The starting design is a nanobody modelled against a GCN5-related N-acetyltransferase from Clostridia. It lays its framework face and its CDR3 loop across two target helices and a neighbouring loop.

Target sequence: MSYIRLAKIEDVAIMSRIHALTWKEAYKGLIPQEYLNGISEDKWIKPFIDALSNKLHEAAIINNGETDAGCVCFGKSRDGEAGYGKIISIYVLPAYWSTRQGYELMNFALNRLKKQNFDYCHLWVLEGNTRALNFYERYGFRSDNKVRIINIVGVNLRELRYSIKL

Starting nanobody: QLQLVESGGGLVQAGGSLRLSCTASGRSDAMGWFRQGPGKEREFVALIQVGGGYTYYADSVKGRFTISRDNAKNTLYLQMNSLKSEDTAVYYCAAIVLGRRRKTSTTYWGKGTRVTVSS

Co-folded model of the target and the binder:
């Protein structure tokens, strides 16, 4: 049986592990392999402590009865548009891809943002990340025609912005 | 069941120092201190990873508090210096255990030790 809990500071280690393990598979062929190979399981502990301690955003974890299988980070958008929430990250461990756990996490985050009176929500997705793009479109997100360039270890990568009405 | 026993709480004047201890009955992946002041929710104070010894602090205590661990005694410490009245709280030891193959997180809590900082 699956259940979702709001993340607390004591959850930062498992949140970081979920991110690290999922990045290594989700971004194969999209982000340089040497960078992915160097990601430690504790890479996100400090940012998550900072974010949760200072209430910069919220996070939630889905447990599938055996495993903390996924994590969503969400909150007010800092992209400069009033009334927008943001899905900062959403990851499910690769062993549980093609389950409803990603959908359940997204649903939880968007319902919580709606209750906080946000009218819209957006997220950024790496161009070429077809699995993620298909998931977001099936959920109901659509491109809002914004693009940005990020740099990872000297490689410029394009991210696309997608949005949904809450 | 992992058991945690805190000690070292007490009454101290503002500007003073106090050292908290927490003895654990078993292994963990991280240990930390949390506190709950009067009428407030429990809040994060400091965390230490057991492997590698990396430490993390809440902004409100950086530079004044030091978390450390004695691996041989399986004992966690919190050295609290330059104490302020705002530091008055019950301090809880926490141990975080990550499941190996199941990828789960379980947090064990001590009963707490009271710290009162008088002005």
């Amino acid at each position: 049986m699956s259940y979702i809990r709001l993340a607390k500071i004591e959850d930062v280690a498992i949140m970081s592990r979920i991110h690290a393990l999922t990045w290594k598979e989700a971004y194969k062929g999209l982000i340089p392999q040497e960078y992915l190979n160097g990601i430690s399981e504790d890479k996100w502990i400090k940012p998550f402590i900072d974010a949760l301690s200072n209430k910069l955003h919220e996070a939630a974890i889905i447990n599938n009865g055996e495993t903390d299988a996924g994590c969503v980070c969400f909150g007010k958008s800092r992209d400069g548009e009033a009334g927008y929430g943001k899905i900062i990250s959403i990851y499910v461990l690769p062993a549980y891809w093609s389950t409803r756990q990603g959908y359940e996490l997204m649903n939880f985050a968007l319902n919580r943002l709606k209750k906080q009176n946000f009218d819209y929500c957006h997220l950024w997705v790496l161009e070429g990340n077809t699995r993620a793009l298909n998931f977001y479109e099936r959920y109901g997100f659509r491109s809002d025609n914004k693009v940005r360039i990020i740099n990872i270890v000297g490689v410029n990568l394009r991210e696309l912005r997608y949005s949904i009405k809450l | 069941q992992l058991q945690l026993v805190e000690s070292g709480g007490g009454l101290v004047q503002a500007g003073g120092s106090l050292r908290l201890s927490c003895t654990a009955s078993g292994r963990s992946d991280a240990m930390g201190w949390f506190r709950q002041g009067p009428g407030k929710e429990r809040e994060f104070v400091a965390l230490i990873q057991v492997g590698g010894g990396y430490t993390y602090y809440a902004d409100s205590v950086k530079g004044r508090f030091t978390i450390s661990r004695d691996n041989a005694k399986n004992t966690l410490y919190l050295q609290m210096n330059s104490l302020k009245s705002e530091d008055t709280a019950v301090y809880y030891c926490a141990a975080i255990v990550l499941g190996r193959r199941r990828k789960t997180s379980t947090t064990y809590w001590g009963k707490g030790t009271r710290v009162t900082v008088s002005s």

Residues are numbered sequentially along each chain, not by an antibody scheme. The nanobody's Phe34, Phe44 and Tyr56 cover a largely hydrophobic patch formed by target Ile9, Ile45, Lys46 and Ile49. Its Ile96, Thr107 and Trp109 gather around target Glu10, while Leu98, Lys103 and Ser105 span the surface from target Ala13 and Ile14 to Thr67 and Asp68. All structures here are predictions, and every change in binding is a computer model's assessment of them, not a measurement.

The first trial mutates threonine 104 to lysine in CDR3, where the threonine only grazes target Glu66, Thr67 and Asp68. The mutation is predicted to be strongly deleterious, and the starting design remains the current lead. Although lysine might seem suited to this acidic loop, the variant cannot be placed reliably on the target, so no contacts explain the loss.

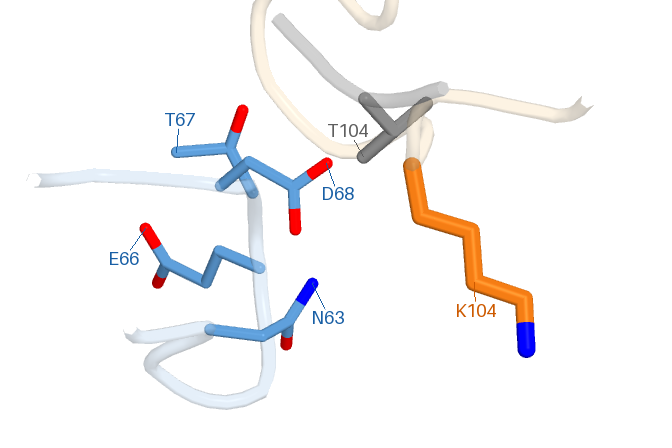
Threonine 104 to lysine beside target Asn63, Glu66, Thr67 and Asp68, with the old side chain gray, the new one orange and target residues blue. Here and below, any dashes link polar atoms that lie close in one sampled model; the text follows the consensus of the predictions, so the two can differ.

Next comes glycine 99 to glutamate, at a CDR3 position with no stable target contact. This is predicted to be strongly beneficial, and the variant becomes the current lead. Glu99 finds no lasting partner either, but the nanobody's Thr104 gains a hydrogen bond to target Asp68. The effect may be indirect, with glutamate restricting the loop's flexibility or offsetting the positive residues that follow it.

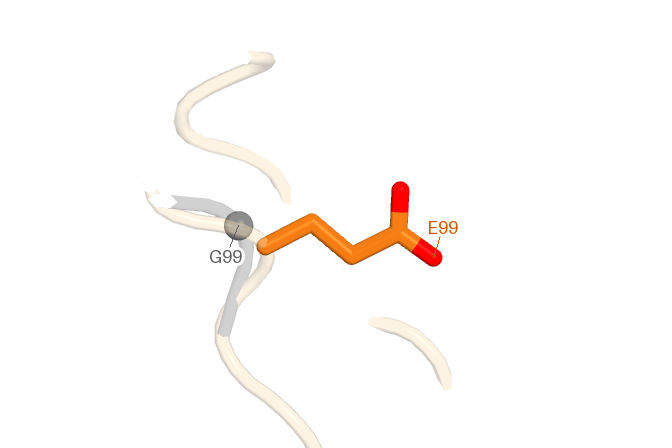
Glycine 99 to glutamate, with no target residue near enough to draw.

The nanobody's Ser105 rests against target Ile14 and makes a backbone hydrogen bond to target Asp68. Mutating serine 105 to phenylalanine is predicted to be highly deleterious. No dependable binding pose emerges, possibly because the ring is too large for the space between helix and loop.

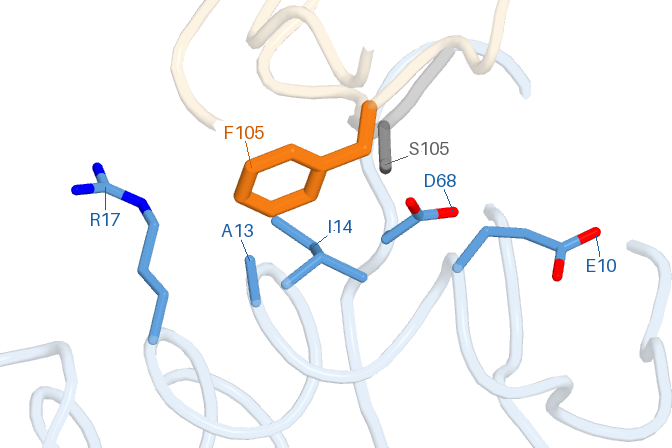
Serine 105 to phenylalanine, overlaid on the earlier pose, near target Glu10, Ile14, Arg17 and Asp68.

Isoleucine 96 to histidine replaces a side chain that leans on target Glu10 from the start of CDR3. The prediction is strongly deleterious, and the nanobody's placement becomes uncertain. A flat, polar ring may be a poor substitute for branched aliphatic packing.

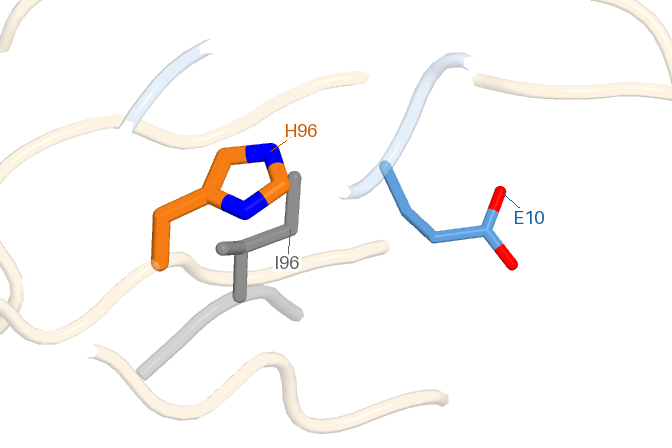
Isoleucine 96 to histidine beside target Glu10.

Arginine 102 to asparagine removes a CDR3 charge that has no consistent target partner. It is predicted to be deleterious and is not kept. Asn102 nevertheless gains a backbone hydrogen bond to target Thr67, and Glu99 gains one to target Arg17, so the contacts do not account for the decline.

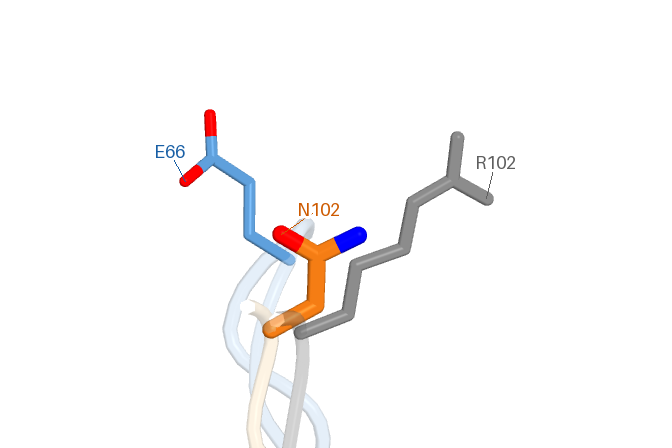
Arginine 102 to asparagine near target Glu66.

Just beyond CDR2, tyrosine 56 to isoleucine changes the residue lying across target Ile45, Lys46 and Ile49. A large deleterious effect is predicted. Isoleucine reaches the same residues, which suggests that the broad aromatic ring covers them in a way a smaller side chain cannot.

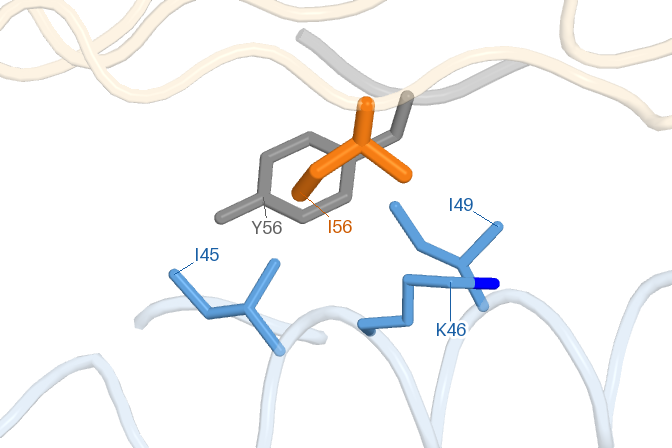
Tyrosine 56 to isoleucine against target Ile45, Lys46 and Ile49.

Leucine 98 to phenylalanine enlarges the CDR3 residue that sits on target Ala13 and Ile14. This too is predicted to be strongly deleterious, leaving no trustworthy pose. Both side chains are hydrophobic, so the likely problem is size or shape.

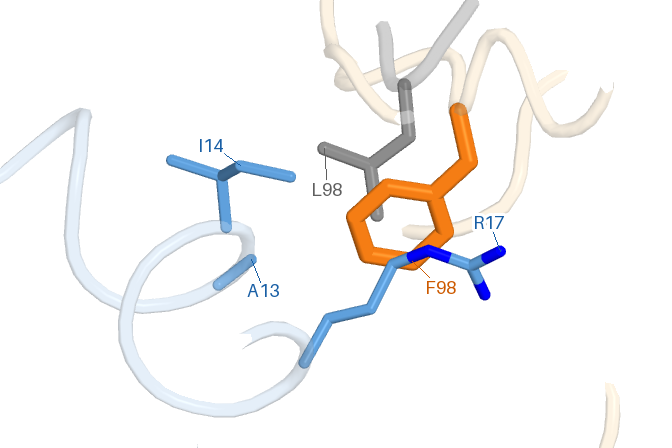
Leucine 98 to phenylalanine near target Ala13, Ile14 and Arg17.

The next trial combines tyrosine 56 to tryptophan, isoleucine 96 to proline and lysine 103 to aspartate. Tyr56 covers target Ile45, Lys46 and Ile49, Ile96 meets target Glu10, and Lys103 touches target Thr67 while pairing backbones with target Asp68. Together the mutations are predicted to be highly deleterious. Asp103 gains a salt bridge to target Arg17, and Pro96 still meets target Glu10. However, Trp56 retains only target Ile49, and the nanobody's Phe34 and Phe44 lose target Ile9 and Ile49, respectively. Lost hydrophobic packing may outweigh the gains, though no single mutation can be blamed.

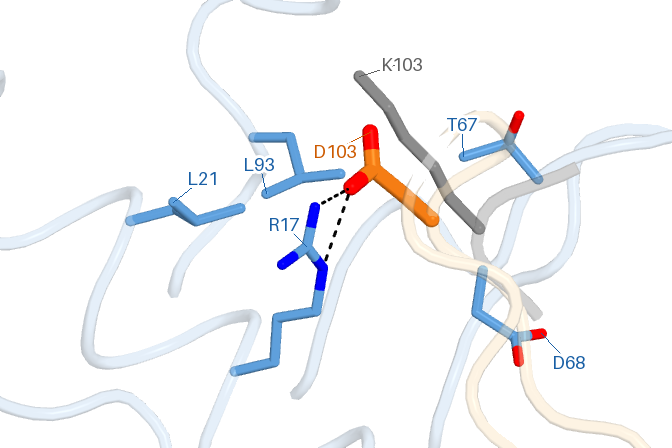
Lysine 103 to aspartate among target Arg17, Leu21, Thr67, Asp68 and Leu93.

Lysine 103 to asparagine changes that same residue beside target Thr67 and Asp68, this time alone. Predicted to be beneficial, it joins Glu99 in the current lead. Asn103 keeps the backbone pairing, hydrogen bonds to target Arg17 and the backbone of target Asp68, and touches target Leu93. The nanobody's Arg100 also settles against target Arg17, although Thr104 loses its hydrogen bond. A neutral amide can both donate and accept hydrogen bonds, and probably suits a site beside arginine better than a positive lysine does.

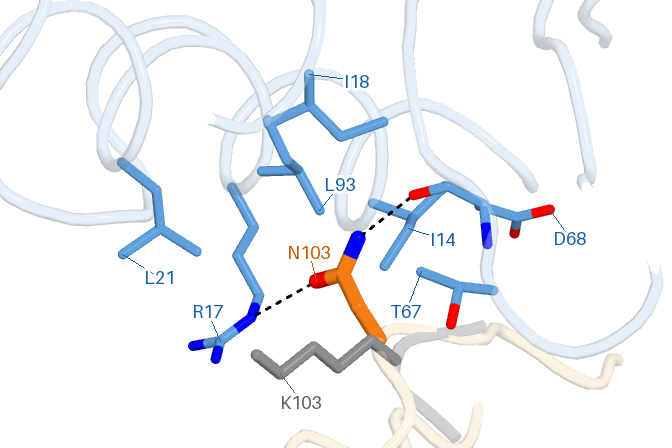
Lysine 103 to asparagine among target Ile14, Arg17, Thr67, Asp68 and Leu93.

Tyrosine 56 to leucine, isoleucine 96 to valine and threonine 107 to isoleucine are tried together, altering the ring over target Ile45, Lys46 and Ile49 and both those CDR3 contacts with target Glu10. The set is predicted to be strongly deleterious. Leu56 misses target Ile45, and although Ile107 still meets target Glu10, Val96 scarcely reaches it and Trp109 loses it. Thinner packing at either site could be responsible.

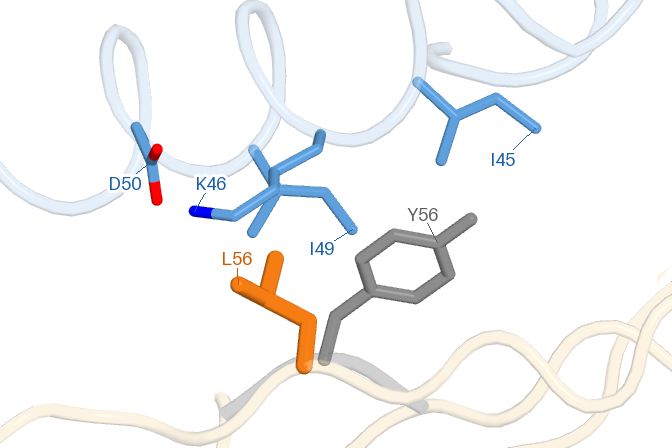
Tyrosine 56 to leucine beside target Ile45, Lys46, Ile49 and Asp50.

Another trial joins arginine 100 to aspartate, asparagine 103 to leucine and threonine 107 to arginine. In the current lead, Arg100 lies against target Arg17 and forms a salt bridge with target Glu41, Asn103 bonds to target Arg17 and Asp68, and Thr107 touches target Glu10. The predicted effect is severely deleterious, with no reliable pose. Reversing the charge near target Glu41 and removing the amide are plausible causes, but neither is isolated.

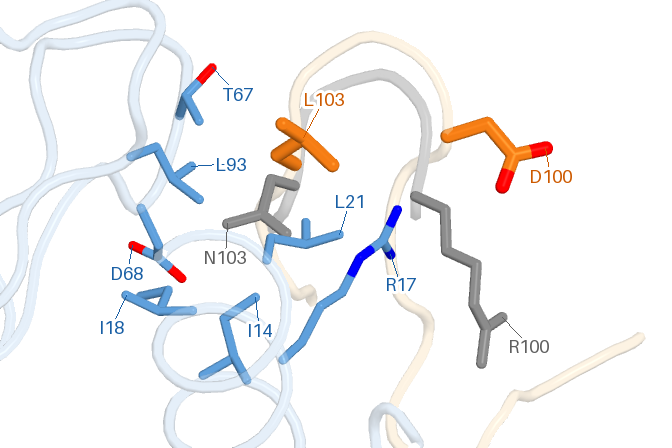
Asparagine 103 to leucine and arginine 100 to aspartate, with target Arg17, Thr67, Asp68 and Leu93.

Leucine 47 to aspartate comes with arginine 100 to glutamine and arginine 102 to lysine. Framework Leu47 brushes target Val12 and Ile49, Arg100 engages target Arg17 and Glu41, and Arg102 now has a backbone hydrogen bond to target Thr67. This combination is predicted to be strongly deleterious, and its docking is uncertain. A charge beside the hydrophobic patch could be costly, as could losing the salt bridge.

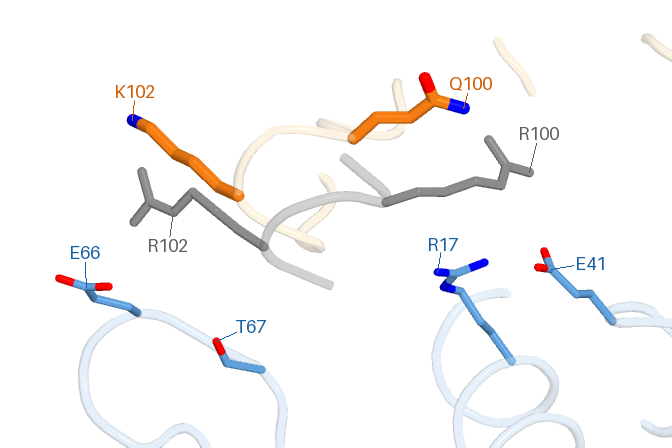
Arginine 100 to glutamine and arginine 102 to lysine, overlaid on the earlier pose, with target Arg17, Glu41, Glu66 and Thr67.

In CDR2, glycine 52 to serine adds a small side chain where there is no persistent target contact. It is predicted to be neutral, so the current lead stands. Ser52 also stays clear of the target, which probably explains the tolerance. The nanobody's Lys62 is no longer near the like charge of target Lys46, without evident benefit.

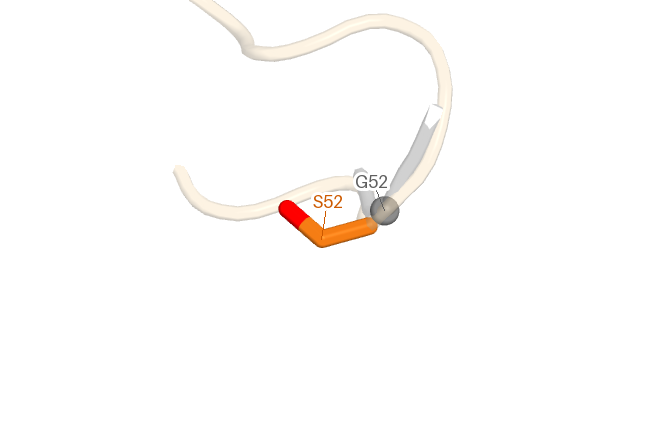
Glycine 52 to serine, with no target residue close enough to show.

Asparagine 103 to glutamine lengthens the amide that bonds to target Arg17 and Asp68. The prediction is neutral, and asparagine stays. Gln103 preserves those bonds and adds contact with target Ile14 and Thr67, suggesting that the amide matters more than its exact reach.

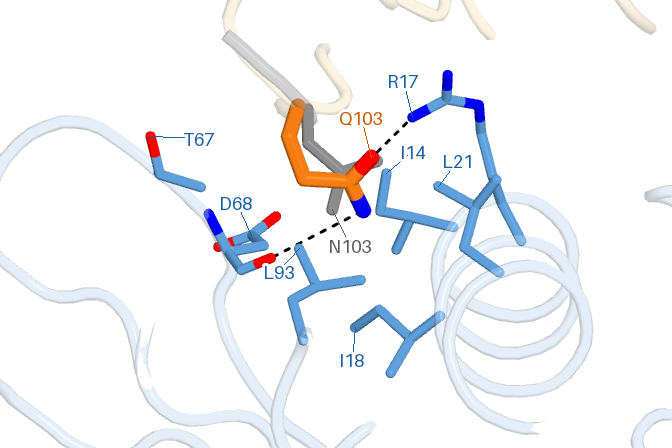
Asparagine 103 to glutamine among target Ile14, Arg17, Thr67, Asp68 and Leu93.

Tyrosine 56 to aspartate puts a negative charge in place of the ring on target Ile45, Lys46 and Ile49. This is predicted to be highly deleterious. Asp56 forms a salt bridge with target Lys46, but loses target Ile45 and sits near the like charge of target Asp50. The nanobody's Gln49 also loses its hydrogen bond to target Asp42. An ion pair apparently cannot replace tyrosine's fit.

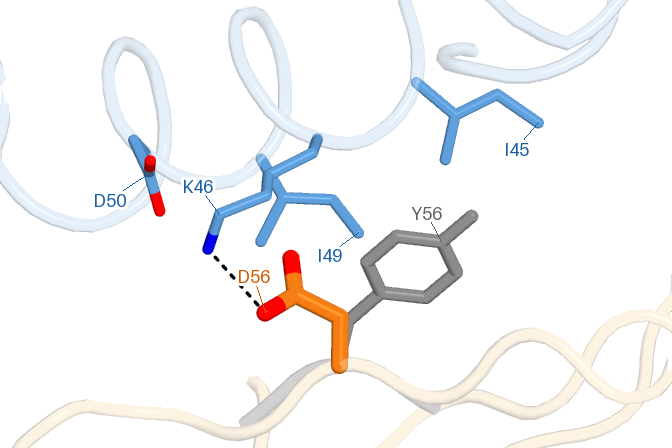
Tyrosine 56 to aspartate beside target Ile45, Lys46, Ile49 and Asp50.

A CDR2 trial combines glutamine 49 to leucine, glycine 52 to serine and tyrosine 54 to threonine. Gln49 contacts target Asp42 and Ile45 and hydrogen bonds to the former, Gly52 has no regular partner, and Tyr54 skims target Asp42. The trio is predicted to be beneficial, and all three enter the current lead. Leu49 keeps the packing without the hydrogen bond, Ser52 just reaches target Asp42, and Thr54 makes no stable contact. Leucine may better suit target Ile45, but the credit cannot be assigned, even though Ser52 alone is predicted to be neutral.

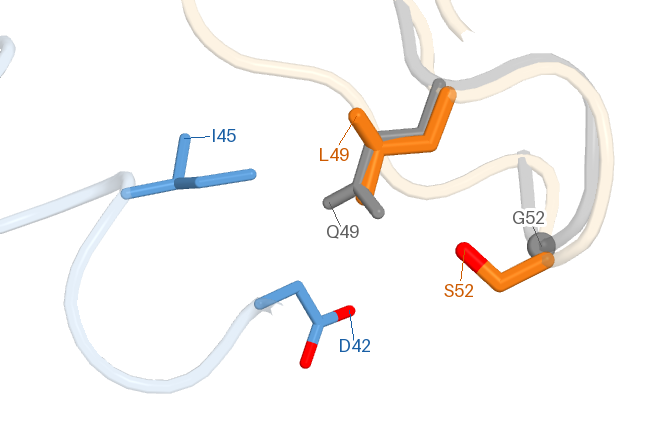
Glutamine 49 to leucine and glycine 52 to serine near target Asp42 and Ile45.

Arginine 102 to threonine shortens the residue with a backbone hydrogen bond to target Thr67. The mutation is predicted to be neutral and is left out. That bond survives, as might be expected of a main-chain interaction, although Arg100 loses its backbone bond to target Arg17.

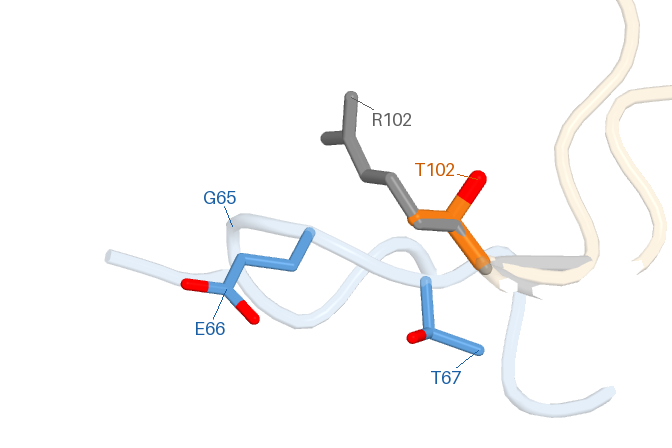
Arginine 102 to threonine beside target Gly65, Glu66 and Thr67.

Threonine 104 to valine swaps a hydroxyl for a methyl group on a residue now resting against target Thr67. A neutral effect is predicted, and threonine is retained. Valine makes the same contact, so a compact, branched shape seems sufficient here.

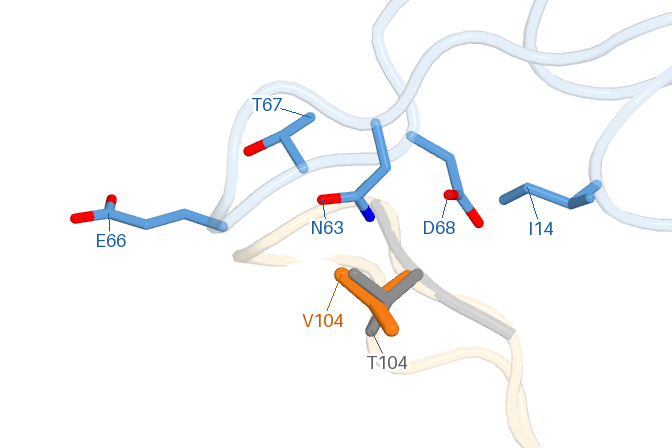
Threonine 104 to valine near target Asn63, Glu66, Thr67 and Asp68.

The best design overall carries glutamine 49 to leucine, glycine 52 to serine, tyrosine 54 to threonine, glycine 99 to glutamate and lysine 103 to asparagine. Relative to the start, these are together predicted to be strongly beneficial, and the interface is modelled with confidence.

Final nanobody: QLQLVESGGGLVQAGGSLRLSCTASGRSDAMGWFRQGPGKEREFVALILVGSGTTYYADSVKGRFTISRDNAKNTLYLQMNSLKSEDTAVYYCAAIVLERRRNTSTTYWGKGTRVTVSS

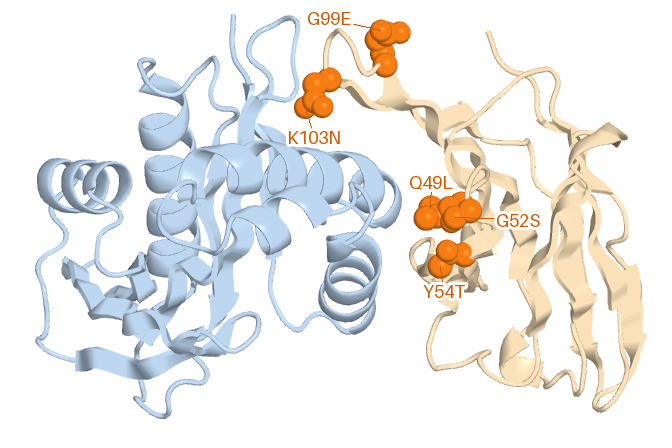
The final complex, with the target pale blue, the nanobody pale orange and the side chains that differ from the start as orange spheres.

Against this target, the predictions favor a binder that keeps Phe34, Phe44 and Tyr56 over the patch around target Ile9, Ile45 and Ile49, with Leu49 alongside as part of the revised CDR2. They favor aliphatic Ile96 and Leu98 against target Glu10, Ala13 and Ile14, with Thr107 and Trp109 in support. Elsewhere in CDR3, they prefer glutamate to glycine at 99, a neutral amide at 103 to link target Arg17 and Asp68, and compact residues at 104 and 105. Arg100 appears worth keeping for its salt bridge to target Glu41, though it is only replaced in combinations. The predictions disfavor replacing Tyr56, introducing rings at 96, 98 or 105, and placing asparagine at 102 or lysine at 104. They also argue against giving up well-fitted hydrophobic packing for a new salt bridge.